Mutating an antibody Fv against NrdH-redoxin

The target was NrdH-redoxin from Bacillaceae: MKKEVIIYTTTLCSVCAMVKTFFTNLNIPFQEVNIDFNPLAMVKLVSKTFRLTVPQTNINGEWVFGFNPGLMLEKWNALIK

The starting Fv, with each chain numbered sequentially, was: VH: QVQLQQSDAELVKPGASVKISCKASGYTFTNYVMHWVKQKPEQGLEWIGYIFVAVGFTKYNEKFKGKATLTADKSSSTAYMQLNSLTSEDSAVYFCKMNALDYWGQGTTLTVSS VL: DIVMTQSQKFMSTSLGNRVSVTCKASQNIQSYLAWFQQKPGQSPKTLIYSASSRHSGVPDRFTGSGSGTDFTLTINNVQSEDLAEYFCQQHYDNNYTFGGGTKLEIK

Here is the predicted structure of the unmutated complex.
């Protein structure tokens, strides 16, 4: 199973930019899903996490909310079965 | 014109501490991560750790926990690495590195003499 | 720690030739591998990240390939300025470990 990072964002989200910059500077690739114009993605996100705020980051299937670099790296480094 | 200017070579005694500086210019210092790397003569490179300057978040190679302490001064755009309890094994060239645009400092040679 | 092994410590070649530098990881690191070049008396610089992505300003005669555990840096049309030591580094687990290096000599 491949490592994967998906960051759910909105257009004018400074905390989202901080998360993206952090991963970029650590050579951690990610996909960005901007939910401003993607109502299916927004509904799917809320149905899984029950949260309306961004950023929400899925790292190898685990959720991290907001900017939490220690937890983000813990999930990135976790064993993938 | 990004530049990382490191402090001068150091000659120190065993058991002492040293603080190596890395002054950044030509980019927004707070937006980036500063890495530190050790290179011993005739040996490879070792990653020491990094600091994400905006929030002061640090991550260390386990081998260097307790040995190295990484800090940054936003007002002077300067990153620092303090090395404690020096031994001859700490004699090396130390580099700072801004990873996003692949800029390296010129290196700081540390010699720990008995 | 993930151990990165470069089995060839020294390589020698001639101008214009093609040379391949190899690197092996102690576990599957997918494609999270970088290559660095360090010329004599200089700081290292990044050539390749993510196994095959060239860093800005790197000539396209440098190519990276491989995934999993076995990786190759290929230098086509070797130039005199390619006299350097080449290091691989994994960036899989945020605990960046380097290979031991391969020194390229140009005769």
């Amino acid at each position: 199973m491949k490592k994967e990072v998906i960051i759910y964002t909105t257009t004018l989200c400074s905390v989202c930019a901080m998360v993206k910059t952090f991963f970029t500077n650590l050579n951690i690739p990610f996909q960005e899903v901007n939910i401003d114009f993607n109502p299916l993605a927004m509904v799917k996100l809320v149905s899984k996490t029950f949260r309306l705020t961004v950023p929400q980051t899925n790292i190898n299937g685990e959720w991290v909310f907001g900017f939490n670099p220690g937890l983000m790296l813990e999930k990135w480094n976790a064993l993938i079965k | 014109q990004v530049q990382l200017q490191q402090s001068d070579a150091e000659l120190v005694k065993p058991g002492a501490s040293v603080k190596i500086s890395c002054k950044a210019s030509g980019y927004t210092f707070t937006n980036y991560v500063m890495h530190w790397v050790k290179q011993k003569p005739e040996q490879g490179l070792e990653w020491i750790g990094y600091i994400f300057v905006a929030v002061g978040f640090t991550k260390y190679n386990e081998k260097f926990k307790g040995k190295a302490t990484l800090t940054a001064d936003k007002s002077s755009s300067t990153a620092y690495m303090q090395l404690n309890s020096l031994t001859s094994e700490d004699s090396a060239v130390y580099f700072c590195k801004m990873n996003a645009l692949d800029y390296w400092g010129q290196g700081t040679t540390l010699t720990v003499s008995s | 720690d993930i151990v990165m092994t470069q089995s060839q410590k020294f390589m020698s070649t001639s101008l214009g030739n093609r040379v391949s530098v190899t690197c092996k990881a102690s576990q599957n690191i997918q494609s999270y591998l970088a290559w660095f070049q360090q010329k004599p008396g200089q700081s290292p610089k990044t050539l390749i990240y993510s196994a095959s992505s060239r860093h800005s300003g790197v000539p396209d005669r440098f190519t990276g390939s491989g995934s999993g555990t076995d990786f190759t840096l290929t230098i086509n049309n070797v130039q005199s300025e390619d006299l350097a030591e080449y290091f691989c580094q994994q960036h899989y687990d945020n605990n960046y470990t380097f290979g031991g290096g391969t020194k390229l000599e140009i005769k």

All structures, and every judgment of whether a mutation strengthened, weakened or preserved binding, were computed rather than measured.

Round 1. With heavy Y50->G, in CDR-H2, predicted affinity decreased. The tyrosine had packed against target L26, and the glycine variant could not be placed with confidence. Removing the ring probably left that leucine without a hydrophobic partner.

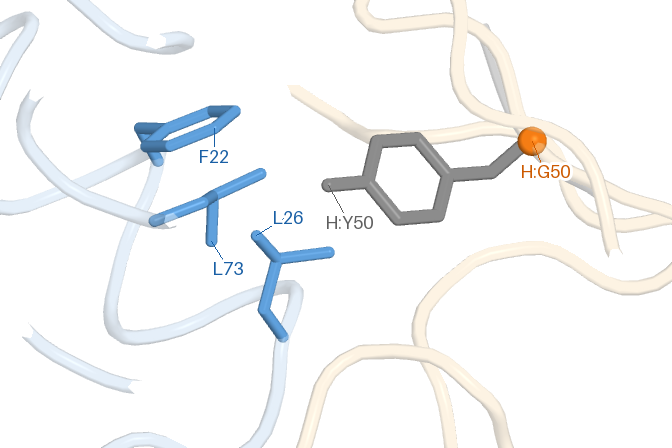
Heavy Y50->G, laid onto the template's pose near target F22, L26 and L73, with the old side chain gray, the new one orange and target residues blue. These views use one predicted model apiece and draw its polar contacts as dashes; the text counts only contacts that most of the models share.

Round 2. Light H91->N, in CDR-L3, had a negative predicted effect. The histidine had rested against target N27 and hydrogen-bonded to its backbone. Asparagine is also polar but may lack the reach and flat surface to do both, although the variant's pose was too uncertain to tell.

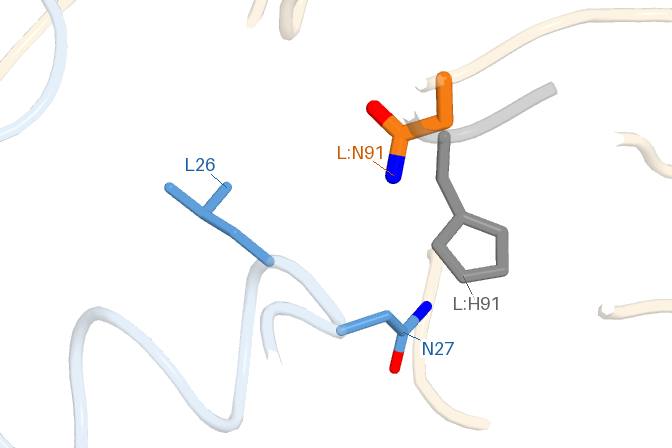
Light H91->N with target L26 and N27.

Round 3. Heavy F52->I, in CDR-H2, was expected to give a weaker binder. The phenylalanine had lain on a hydrophobic patch formed by target M18, F22 and F67. No reliable pose emerged with isoleucine, which suggested that hydrophobicity alone was not enough here.

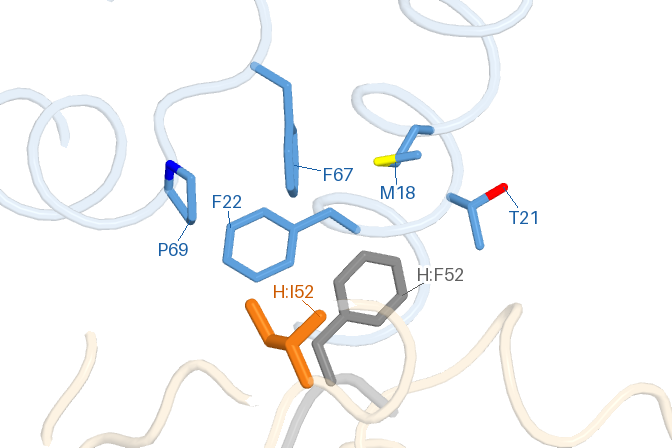
Heavy F52->I, laid onto the template's pose near target M18, T21, F22, F67 and P69.

Round 4. Heavy Y50->F increased predicted affinity and became the template. Where tyrosine had packed only on target L26, phenylalanine also reached F22 and L73, presumably settling more easily among these nonpolar side chains without the hydroxyl. Elsewhere, heavy K59 met target L73 and the light N94 backbone bonded to target N77, while light Q30 lost its hydrogen bond to the target M1 backbone.

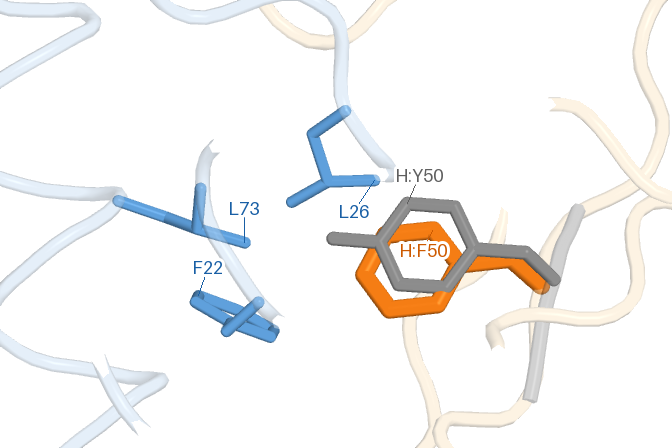
Heavy Y50->F with target F22, L26 and L73.

Round 5. For light Y96->G, in CDR-L3, the predicted effect was strongly negative. In the starting design this tyrosine had hydrogen-bonded to the backbone of target L26, whereas glycine made no lasting contact. Losing so large a side chain may also have left the loop poorly supported.

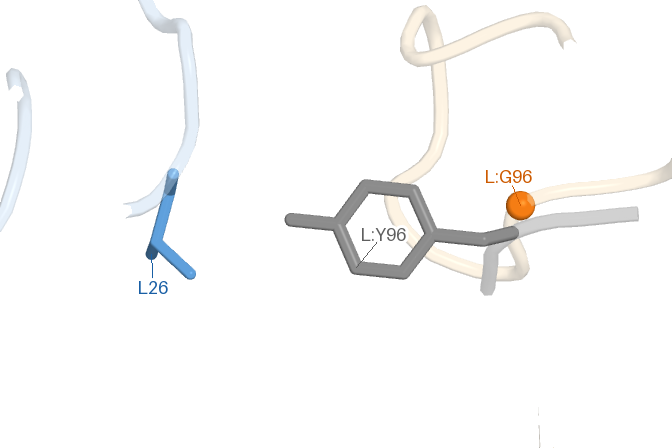
Light Y96->G with target L26.

Round 6. Heavy F52->V sharply decreased predicted affinity. As with isoleucine, the model found no trustworthy pose. A short, branched side chain probably could not span target M18, F22 and F67 as the ring had.

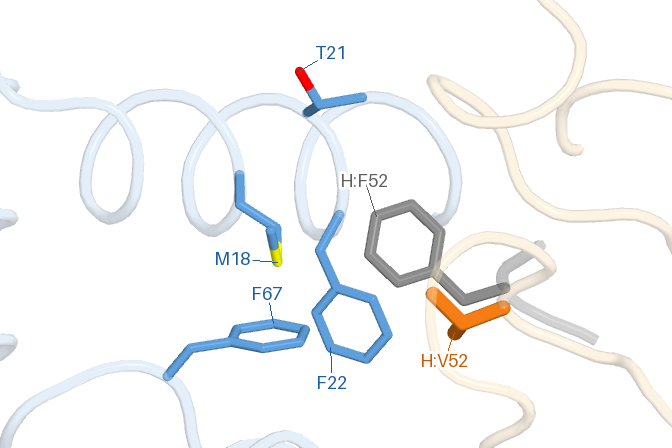
Heavy F52->V, laid onto the template's pose near target M18, T21, F22 and F67.

Round 7. Light Y32->F, in CDR-L1, was expected to be a stronger binder and was carried forward. Both rings packed on target P29 and W76, so the contacts did not explain the gain. The hydroxyl had no hydrogen bond to the target, and dropping it may have eased burial of the ring.

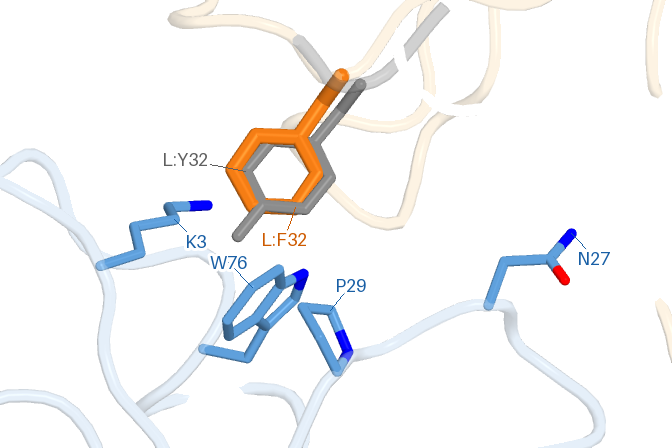
Light Y32->F with target K3, N27, P29 and W76.

Round 8. Predicted affinity fell steeply with light F32->V. Valine kept no stable contact where the ring had met target P29 and W76. Light N94 also lost its packing on target L73 and its backbone bond to N77, so the ring may have helped seat CDR-L3 as well.

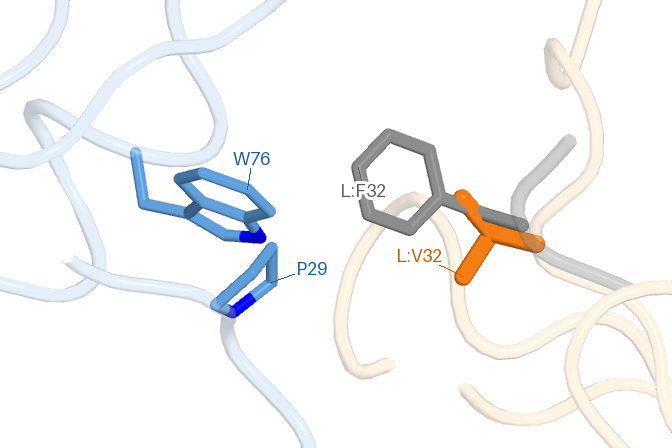
Light F32->V with target P29 and W76.

Round 9. Heavy F52->M was expected to be a much weaker binder. Methionine still touched target F22 and F67 but missed M18, and heavy F50 came away from F22. A backbone hydrogen bond to target N25 was lost at heavy V33 and gained at heavy N31. A flexible chain was apparently a poor substitute for a flat, rigid ring in this aromatic cluster.

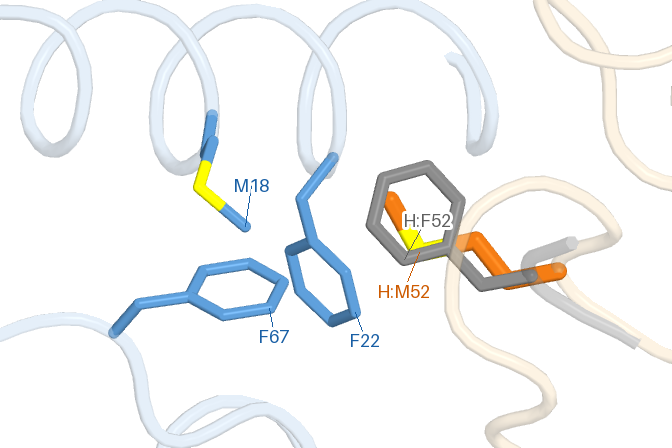
Heavy F52->M with target M18, F22 and F67.

Round 10. The predicted effect of light N94->H, in CDR-L3, was negative. Histidine kept the asparagine's packing on target L73 and its backbone bond to N77, and added a side-chain hydrogen bond to N77. These contacts did not account for the loss, though the ring may have been too bulky.

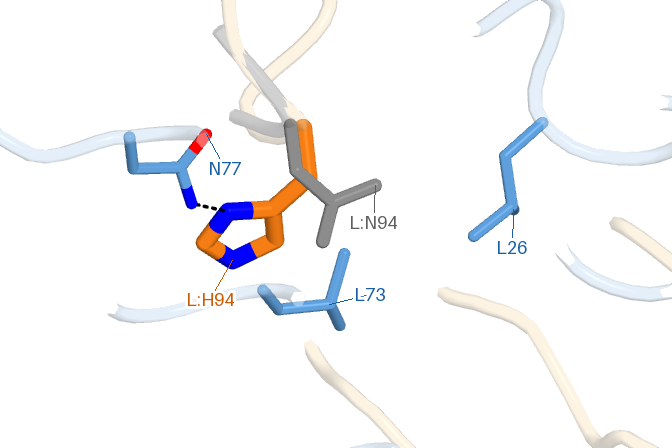
Light N94->H with target L26, L73 and N77.

Round 11. Heavy V55->R, in CDR-H2, caused a large decrease in predicted affinity. Valine had packed on target F67; arginine touched both F67 and M18, while heavy N99 in CDR-H3 lost its bond to the target N25 backbone. Placing a charge against this nonpolar patch probably cost more than the extra contact returned.

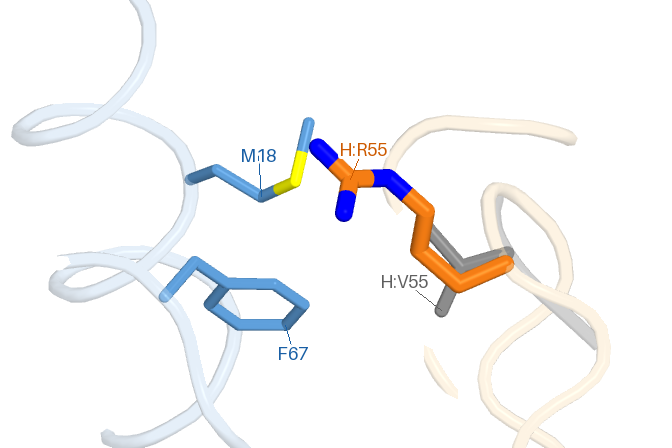
Heavy V55->R with target M18 and F67.

Round 12. With heavy F52->R, the design was expected to be a far weaker binder, and its pose could not be settled. The mutation put a flexible, charged side chain where phenylalanine had covered target M18, F22 and F67, none of which could offer a countercharge.

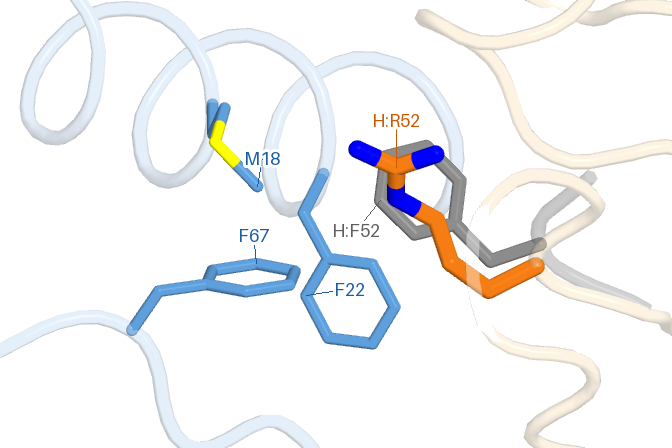
Heavy F52->R with target M18, F22 and F67.

Round 13. Heavy F50->W had a strongly negative predicted effect. Tryptophan packed on the same target residues, F22, L26 and L73, but heavy V55 lost target F67 and heavy K59 lost L73, while heavy Y32 picked up target T21. The larger ring seemed to push the rest of CDR-H2 out of position.

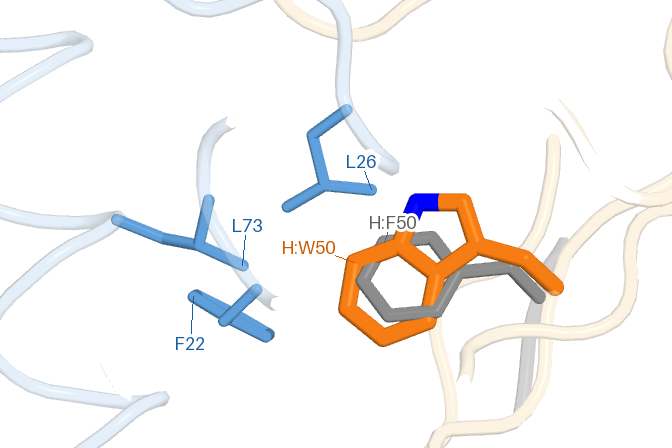
Heavy F50->W with target F22, L26 and L73.

Round 14. Light N94->L lowered predicted affinity. Leucine retained the backbone bond to target N77 and extended the packing from L73 to L26, W76 and N77, but heavy K59 no longer reached L73. Broader contact was not a better fit, perhaps because leucine crowded the site and offered N77 no polar side chain.

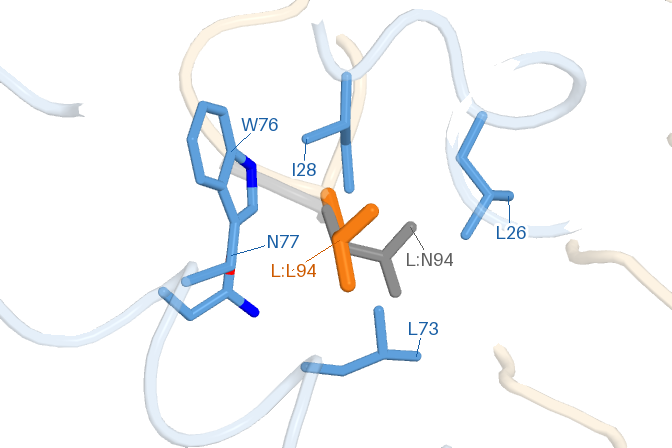
Light N94->L with target L26, I28, L73, W76 and N77.

Round 15. Predicted affinity increased with light N94->T, which became the new template. Threonine gave up the packing on target L73, kept the backbone bond to N77 and added a hydroxyl hydrogen bond to it. Histidine had also bonded to N77, so the advantage probably lay in doing so with a compact side chain. Meanwhile, heavy N31 gained a backbone bond to target N25 and heavy N99 lost its bond to that residue.

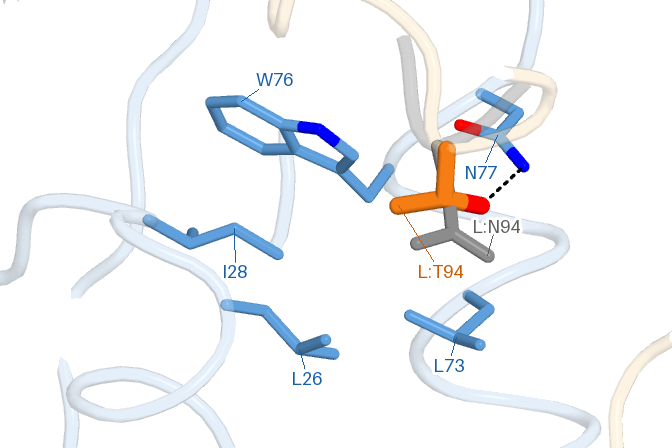
Light N94->T with target L26, I28, L73, W76 and N77.

Round 16. Light N95->H, in CDR-L3, left predicted affinity essentially unchanged, and the template was kept. Asparagine had only grazed target N77 and histidine made no consistent contact, so this side chain appeared to contribute little.

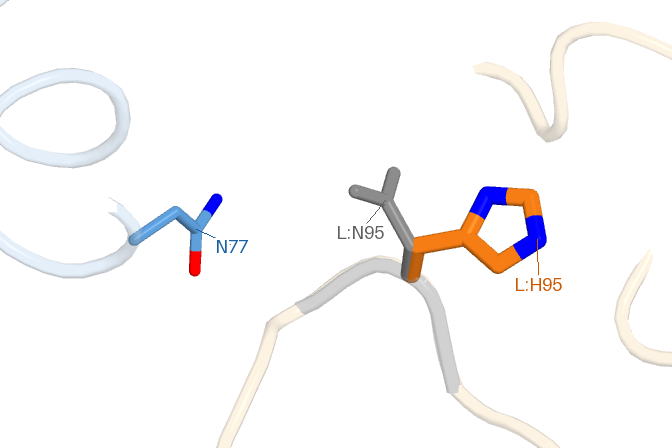
Light N95->H with target N77.

Round 17. Light Y96->F was expected to give a weaker binder. In this template the tyrosine only brushed target L26, as did phenylalanine, so the contacts left the loss unexplained. The hydroxyl's bond to the L26 backbone in the starting design hinted that it still had some polar role.

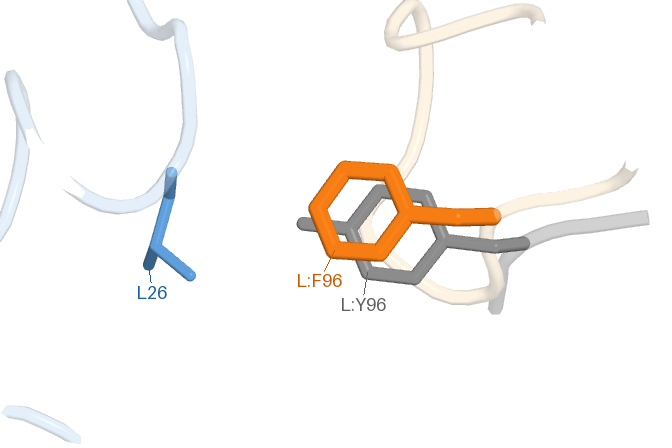
Light Y96->F with target L26.

The best design came from round 15 and combined heavy Y50->F, light Y32->F and light N94->T. It had a confidently modelled interface and was expected to be a much stronger binder than the starting Fv.

Its sequence was: VH: QVQLQQSDAELVKPGASVKISCKASGYTFTNYVMHWVKQKPEQGLEWIGFIFVAVGFTKYNEKFKGKATLTADKSSSTAYMQLNSLTSEDSAVYFCKMNALDYWGQGTTLTVSS VL: DIVMTQSQKFMSTSLGNRVSVTCKASQNIQSFLAWFQQKPGQSPKTLIYSASSRHSGVPDRFTGSGSGTDFTLTINNVQSEDLAEYFCQQHYDTNYTFGGGTKLEIK

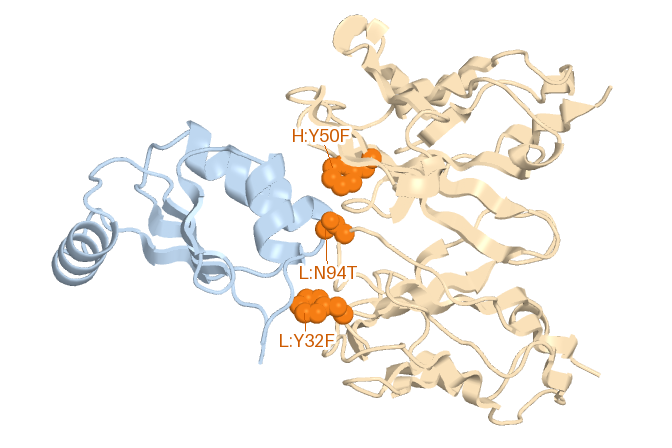
The whole final complex, with the target pale blue, the binder pale orange and side chains that differ from the start as orange spheres.

Against this target, the predictions favored phenylalanine on the hydrophobic surfaces: heavy F50 on target F22, L26 and L73, heavy F52 on target M18, F22 and F67, and light F32 on target P29 and W76. Heavy V55 added a small nonpolar contact with target F67, and heavy F57, never mutated, covered target F22, P69, G70 and L73. At the polar sites they favored a compact hydrogen-bonding residue, light T94, facing target N77, and retention of light H91 and Y96, which had bonded to the target backbone at N27 and L26 in the starting design. Light 95 tolerated the one change tried.

The predictions disfavored replacing the interface rings with small or non-aromatic side chains, arginine at heavy 52 or 55, tryptophan at heavy 50, and histidine or leucine at light 94. Removing a tyrosine hydroxyl helped where the ring lay on nonpolar residues, but not at light 96, and extra contacts were no guarantee of higher predicted affinity.